Q: The target is a glutaredoxin-like protein from Triparma.

Target sequence: MHWEEGPLHIRMYTKGGCTLCDVVKAGFSSLRDEGGEGFTFESVDITDVGNENIYEKYKYDIPVVTANDSYWFKHRFPKDVDWEGEIRQKVKDGGGGEFESIGTEPDAGRMERKRECKECGD

Starting nanobody, numbered sequentially: QVQLVESGGGLVQPGGSLRLSCAASGFTFSEYWMNWYRQVPGQGLEWVTSIDEDGNTFYADSVKGRFTVSRDNPKSTVSLQMNSLKPEDTGVYYCMAFHIDHPHDPHWGQGTQVTVSS

A model of the two together, with the target as the first chain:
Amino acid sequence: MHWEEGPLHIRMYTKGGCTLCDVVKAGFSSLRDEGGEGFTFESVDITDVGNENIYEKYKYDIPVVTANDSYWFKHRFPKDVDWEGEIRQKVKDGGGGEFESIGTEPDAGRMERKRECKECGD
Amino acid sequence: QVQLVESGGGLVQPGGSLRLSCAASGFTFSEYWMNWYRQVPGQGLEWVTSIDEDGNTFYADSVKGRFTVSRDNPKSTVSLQMNSLKPEDTGVYYCMAFHIDHPHDPHWGQGTQVTVSS
Repeated sequence: MHWEEGPLHIRMYTKGGCTLCDVVKAGFSSLRDEGGEGFTFESVDITDVGNENIYEKYKYDIPVVTANDSYWFKHRFPKDVDWEGEIRQKVKDGGGGEFESIGTEPDAGRMERKRECKECGD
Repeated sequence: QVQLVESGGGLVQPGGSLRLSCAASGFTFSEYWMNWYRQVPGQGLEWVTSIDEDGNTFYADSVKGRFTVSRDNPKSTVSLQMNSLKPEDTGVYYCMAFHIDHPHDPHWGQGTQVTVSS
């Protein structure tokens, strides 16, 4: 099933010992309790076997949250955005598509390669 | 020097209440997230609740509706009101603080024991 044709799917990339991850998870749990089931939520532990590519990408930036496999935000819920209202509206609209991302999707491996290639210059 | 000192722990019967306090010093308190964790016997550390720099509160599902976190920025204290206590709430409660710009550099208190038992 394609995400564009199914219910809104929220995924959070996380690991153990992550307070910000716990807070974000609790926020999504609270929203689902208030409104009933209108979206799905999944936690992905980036340290699990098989997640090595995503670990290298997100290891310094968890929690990273995606909607329908598209990057949405990291670390904390956006302060200046009615994120609860945005979710409710997208659920009403059939759950497809993406949110306007907050900042740039993190990629720790890319940033490390940039630093290592200082002498590459141009 | 950063210090976090918890107090208010003790022995209480099921259904009872306790209020924990954490006195903070050595950092700009109003800029920090303040958090409560607990060490339950036989389990690892468990996140209980947080309050951010703006006073927004967040709770684990297991304590929602029973626990209330609050902060007093002029006094550099965070408090945890625990109501309707259950035996599974037994553990050592730790105050923890971090700045959002450095979330991987937390400061921890020494803990205060809460025991819920008949």

A: Every structure and every verdict on binding here comes from computation, not measurement.

Q: Is F58P, in the binder's CDR2, predicted to compromise recognition of the target?

A: No, predicted recognition is about the same. Phe58 rests against Val23 on a target helix, and proline keeps that contact, so its small nonpolar ring may suffice here. The starting design remains the parent, the best design so far.

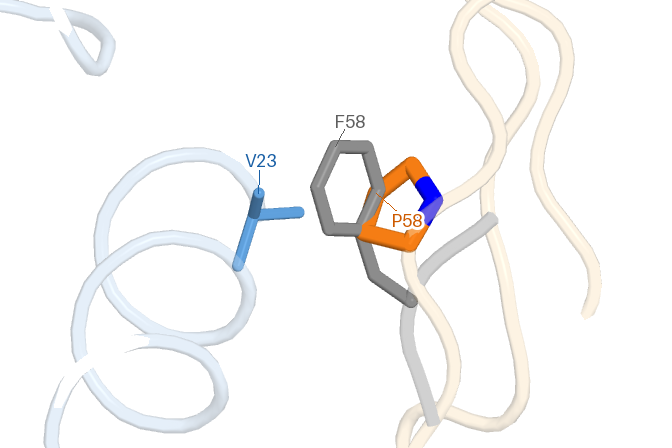
F58P beside target Val23, with the old side chain in gray, the new one in orange and target residues in blue. The close-ups each come from a single predicted structure, whose polar contacts are dashed; the discussion ignores those that don't recur across predictions.

Q: Rate S50F with M96Q: helps, hurts, or neutral?

A: It hurts predicted binding badly. In the parent, CDR2's Ser50 grazes target Thr19 and Val23, while CDR3's Met96 lies against Thr19. The candidate has no reliable modelled placement. Phenylalanine may crowd the helix, or glutamine may be too polar, but their effects cannot be separated.

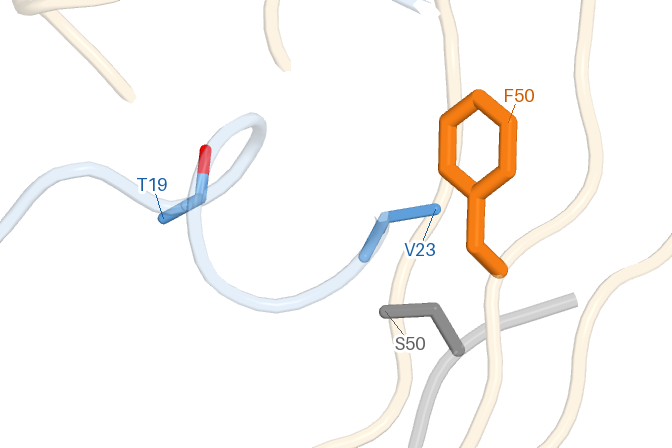
S50F with target Thr19 and Val23.

Q: Would the binder bind better or worse after D52G?

A: Worse, the prediction says. Asp52 in CDR2 only brushes target Arg76, and glycine makes no lasting contact. The binder's Ile100 also loses target Leu20. Removing a negative charge near arginine, or loosening the loop, could be responsible.

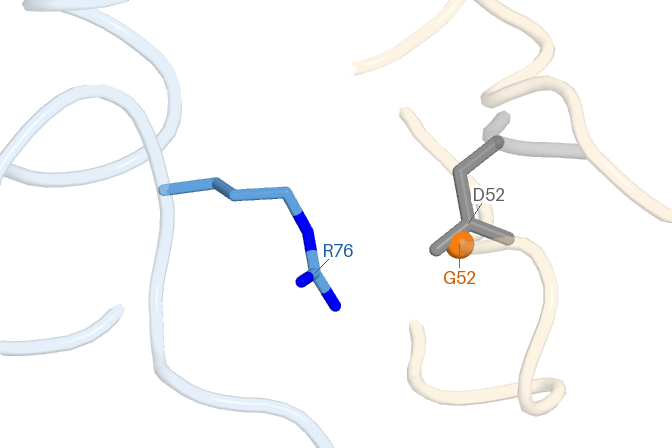
D52G near target Arg76.

Q: Do E53D and F98L together compromise recognition?

A: Yes, predicted recognition is severely compromised. Glu53 in CDR2 forms salt bridges with Arg76 and Lys79 on a target loop, and Phe98 in CDR3 covers target Thr19 and Leu20. Aspartate shortens the charge's reach and leucine offers less nonpolar surface. Either might matter, but no dependable complex emerges to inspect.

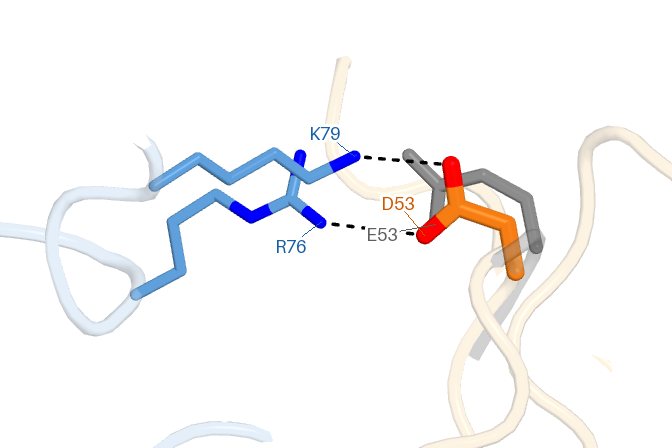
E53D with target Arg76 and Lys79.

Q: How do F58L and I100Q rate as a pair?

A: They hurt greatly in the prediction. The parent's Phe58 meets target Val23, and its CDR3 Ile100 sits against target Leu20 and Arg76. The candidate finds no convincing fit. Glutamine may suit the greasy Leu20 poorly, though the leucine replacement could equally be at fault.

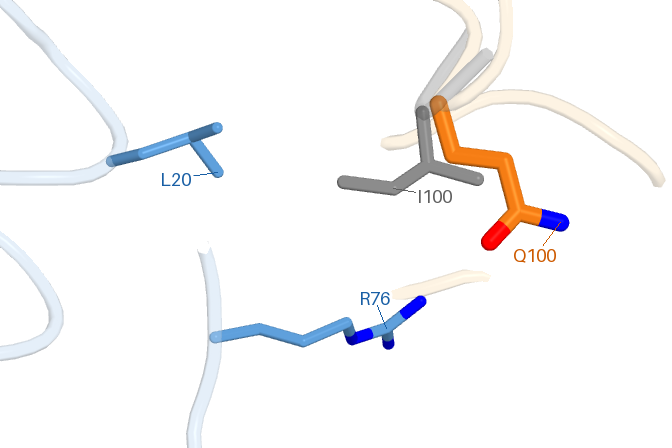
I100Q near target Leu20 and Arg76, with the candidate overlaid on the parent's binding position.

Q: Is binding better or worse after N56T and F58Y?

A: Better, as modelled, and this candidate becomes the parent. Asn56 in CDR2 has no stable contact, whereas threonine just reaches target Lys79. Tyr58 keeps phenylalanine's contact with target Val23. Meanwhile, the binder's Tyr37 stops nestling against target Thr19, and its Glu53 loses the salt bridge to Lys79. These contacts don't explain the gain, and neither replacement can take sole credit.

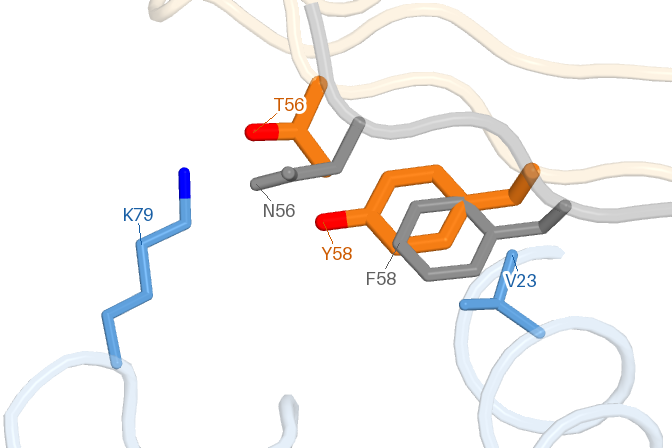
F58Y and N56T with target Val23 and Lys79.

Q: Does F98L on its own compromise recognition?

A: Yes, predicted recognition is compromised. Leucine still meets target Thr19 and Leu20, and contacts even appear elsewhere: binder Trp33 with target Val23, binder Met96 with Thr19, and a hydrogen bond from binder Tyr37 to target Asp22. The loss isn't evident from those changes, though phenylalanine's broad face may cover this patch better.

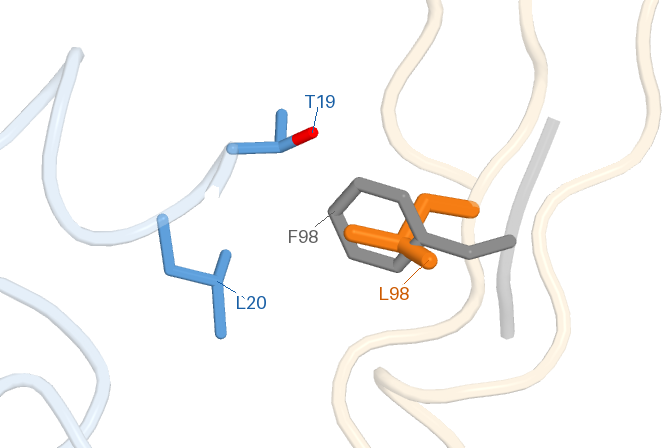
F98L against target Thr19 and Leu20.

Q: Do W33Y and Y59F help, hurt, or make no difference?

A: They hurt predicted binding. Trp33 in CDR1 lies against target Leu20 and Arg76. Tyrosine stays on Arg76 and hydrogen-bonds to it, but gives up Leu20. CDR2's residue 59 skims target Ala26 either way, and binder Tyr37 gains a hydrogen bond to target Asp22. The new polar contacts may not repay the lost nonpolar one, although Y59F could contribute.

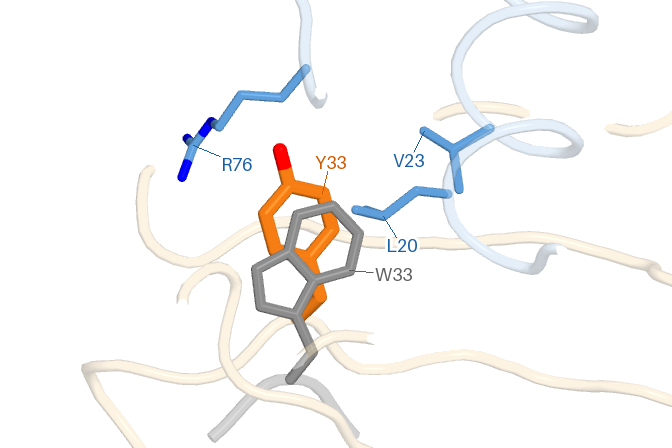
W33Y with target Leu20, Val23 and Arg76.

Q: Would binding be better or worse after W33F?

A: Better, by prediction, so Phe33 is carried forward. It keeps target Leu20 and Arg76 and adds Val23. Binder Tyr58 now reaches target Phe77 and framework Asp61 hydrogen-bonds to target Ser29, although binder Ile100 slips off Leu20. A compact ring without a hydroxyl seems to suit this nonpolar stretch of helix.

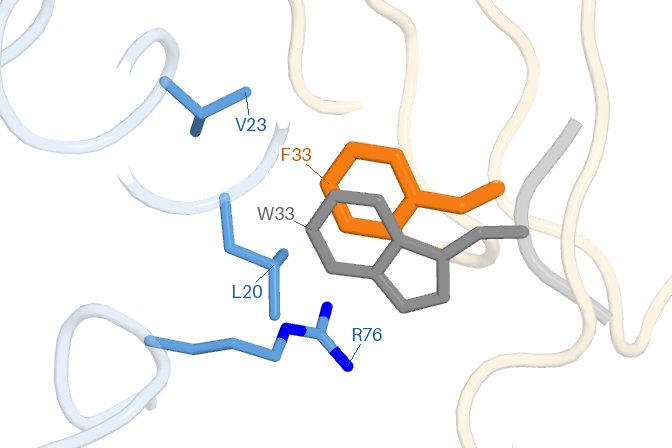
W33F with target Leu20, Val23 and Arg76.

Q: Do Y58F and I100F compromise recognition?

A: No, predicted recognition improves, and both enter the parent. Restored Phe58 meets target Val23 and Phe77, as tyrosine does. Ile100 has only a glancing contact with target Arg76, whereas Phe100 spreads across Leu20, His75 and Arg76. That wider coverage, joining the target's helix and loop, is a plausible cause, but neither replacement is isolated.

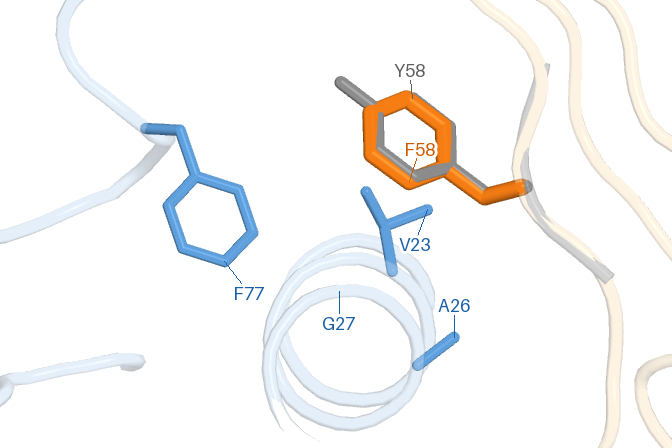
Y58F with target Val23, Ala26, Gly27 and Phe77.

Q: Rate S50I: helps, hurts, or neutral?

A: It hurts, with a large predicted loss. Serine lightly touches target Thr19 and Val23, while isoleucine presses on Val23. The binder's Phe33 and Pro103 both lose target Leu20, and its Met96 loses Thr19. The branched side chain may act as a wedge, making its own contact at its neighbors' expense.

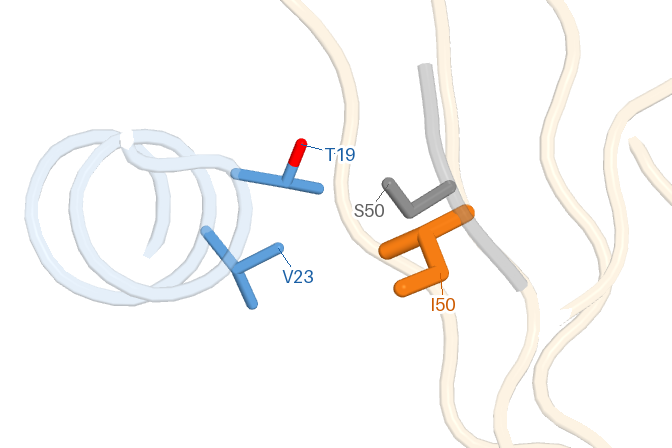
S50I beside target Thr19 and Val23.

Q: Better or worse after F33V with D54E?

A: Much worse, the prediction suggests. In this parent, Phe33 covers target Leu20 and Val23, and CDR2's Asp54 pairs with target Lys79. The candidate cannot be placed with confidence. Valine may leave a gap where the ring sits, and the longer glutamate may also disturb the fit.

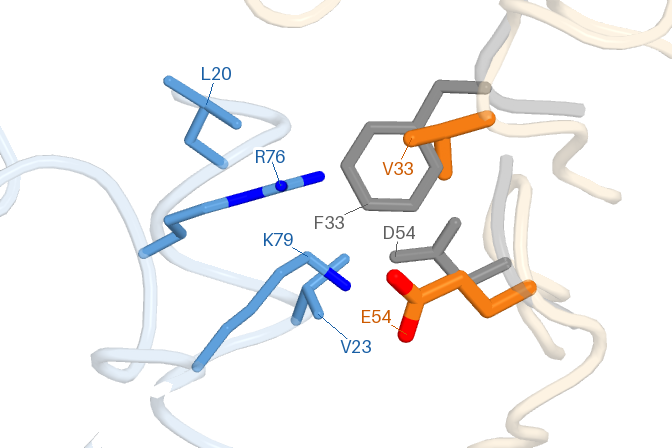
F33V and D54E with target Leu20, Val23, Arg76 and Lys79.

Q: Is recognition compromised by D54E with P103D?

A: Yes, heavily, in the prediction. Glu54 preserves the salt bridge to target Lys79 and also lies along that side chain. CDR3's Pro103 rests on target Leu20, but aspartate makes no sustained contact, and binder Phe33 loses Leu20 too. Trading a rigid nonpolar ring for a charge beside leucine looks the likelier cause, without clearing D54E.

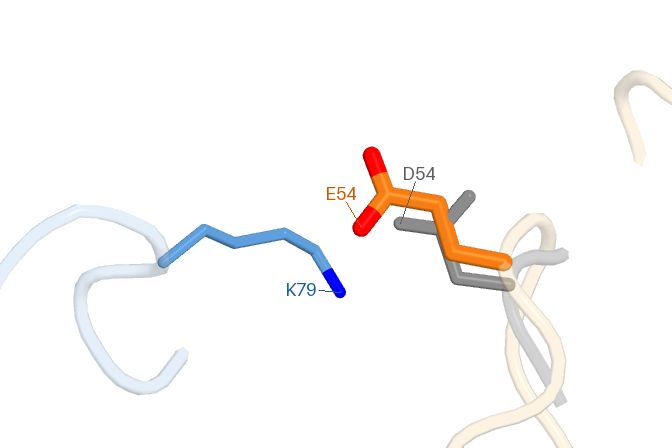
D54E with target Lys79.

Q: How would you rate E53R with D54N?

A: The pair hurts predicted binding severely. The parent's Glu53 forms a salt bridge with target Arg76, and its Asp54 with target Lys79. Reversing one charge and removing the other probably spoils the attraction to this positive loop, and no trustworthy complex results.

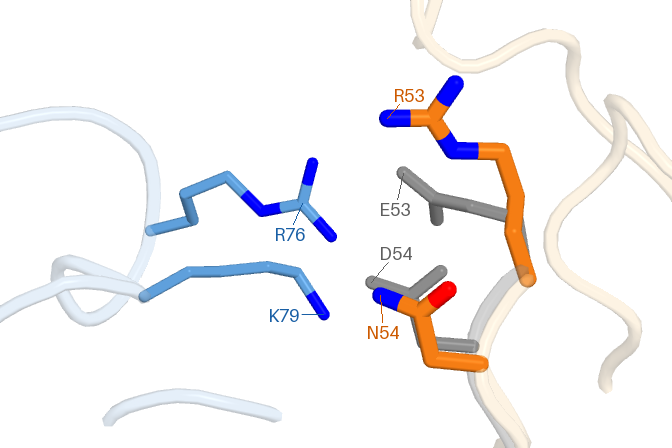
E53R and D54N near target Arg76 and Lys79, with the candidate superimposed on the parent's binding position.

Q: Would the binder bind better or worse after D52S and F58M?

A: Far worse, as computed. Asp52 by now forms salt bridges with target Arg76 and Lys79, and Phe58 sits against target Val23 and Phe77. Serine drops the charge, and methionine swaps a ring for a flexible chain. Either could explain why the candidate has no credible docked arrangement.

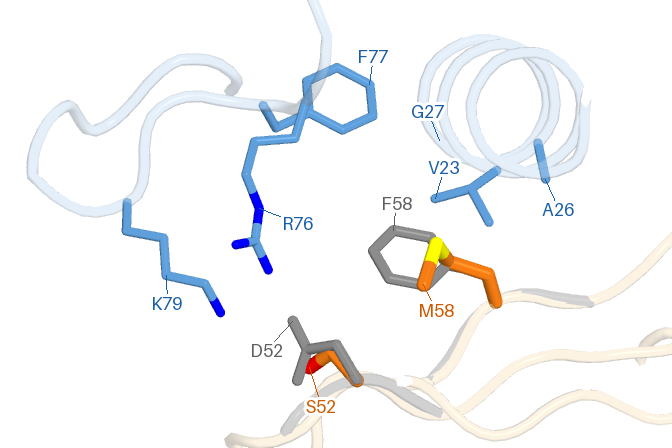
F58M and D52S near target Val23, Ala26, Gly27, Arg76, Phe77 and Lys79, with the candidate laid over the parent's binding position.

Q: Does F58L alone compromise recognition?

A: Yes, predicted recognition falls sharply. With leucine replacing the ring that meets target Val23 and Phe77, the binder's placement becomes uncertain. Being nonpolar is apparently not enough. Proline is tolerated in the starting design, so shape or the surrounding residues may matter more than size alone.

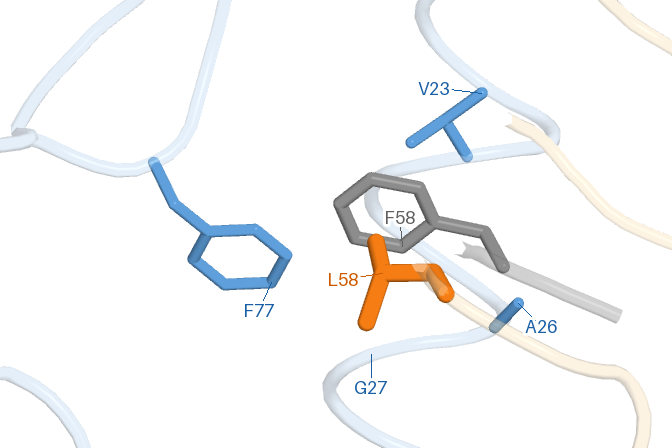
F58L with target Val23, Ala26, Gly27 and Phe77.

Q: Rate S50G with F58Y: helps, hurts, or neutral?

A: It hurts predicted binding a great deal. Glycine loses serine's light contact with target Thr19 and Val23, while Tyr58 keeps Val23 and Phe77 and adds target Gly27. Binder Phe33 loses target Leu20, and the salt bridge to target Lys79 passes from Asp52 to Glu53. Tyr58 features in earlier parents, so suspicion leans toward glycine loosening the structure, though that is unproven.

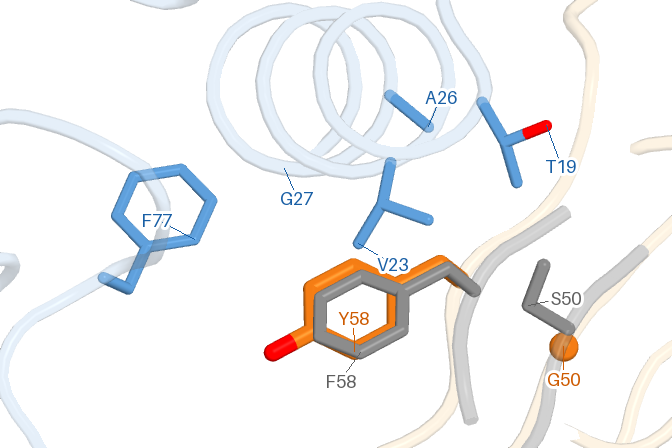
F58Y and S50G with target Thr19, Val23, Ala26, Gly27 and Phe77.

Q: Would the binder do better or worse after S50Y and F100A?

A: Much worse, by prediction. Tyrosine puts bulk where Ser50 only skirts target Thr19 and Val23, and alanine removes the ring that spans target Leu20, His75 and Arg76. No reliable complex is modelled, and crowding, lost coverage or both may be to blame.

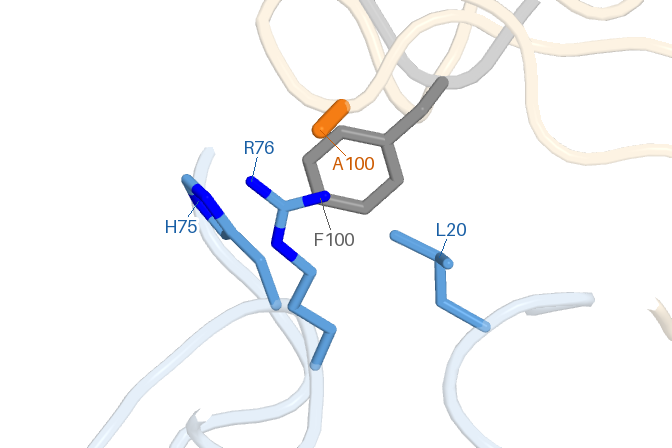
F100A with target Leu20, His75 and Arg76.

Q: Which design is best overall?

A: The one carrying W33F, N56T and I100F, with position 58 back to phenylalanine. It is predicted to bind far better than the start, with a confidently modelled interface.

Final sequence: QVQLVESGGGLVQPGGSLRLSCAASGFTFSEYFMNWYRQVPGQGLEWVTSIDEDGTTFYADSVKGRFTVSRDNPKSTVSLQMNSLKPEDTGVYYCMAFHFDHPHDPHWGQGTQVTVSS

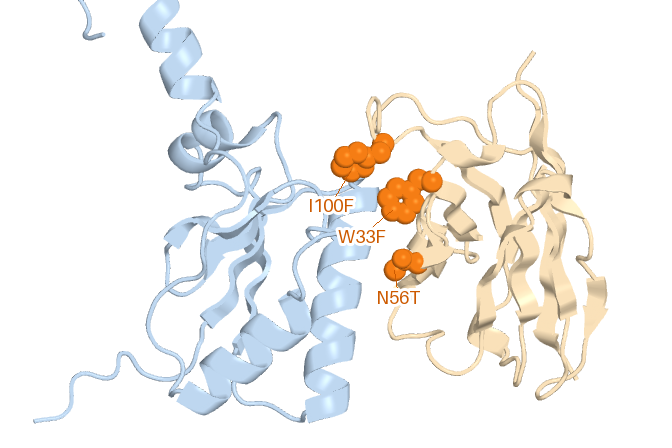
The whole final complex, with the target in pale blue, the binder in pale orange and side chains that differ from the start as orange spheres.

Q: What does this target want from a binder?

A: The predictions favor nonpolar cover over the target's Thr19, Leu20 and Val23, extending to the loop at His75 to Phe77. Phenylalanines at binder positions 33, 58, 98 and 100 supply it, alongside Met96 and Pro103. They also favor keeping the acidic Asp52, Glu53 and Asp54 opposite target Arg76 and Lys79.

The binder's framework contributes contacts that no replacement tests. Tyr37 hydrogen-bonds to target Thr19, and Trp47 lies on target Asp22, Val23 and Ala26. Lys64 pairs with target Asp33, while Asp61 hydrogen-bonds to target Ser29 despite sitting near Asp33's like charge.

The predictions favor keeping serine at binder position 50, and disfavor isoleucine there, leucine at 58 or 98, and glycine at 52. On weaker evidence from paired replacements, they also argue against stripping CDR2's negative charge, shrinking the rings at 33 and 100 to small side chains, or placing polar groups against target Leu20.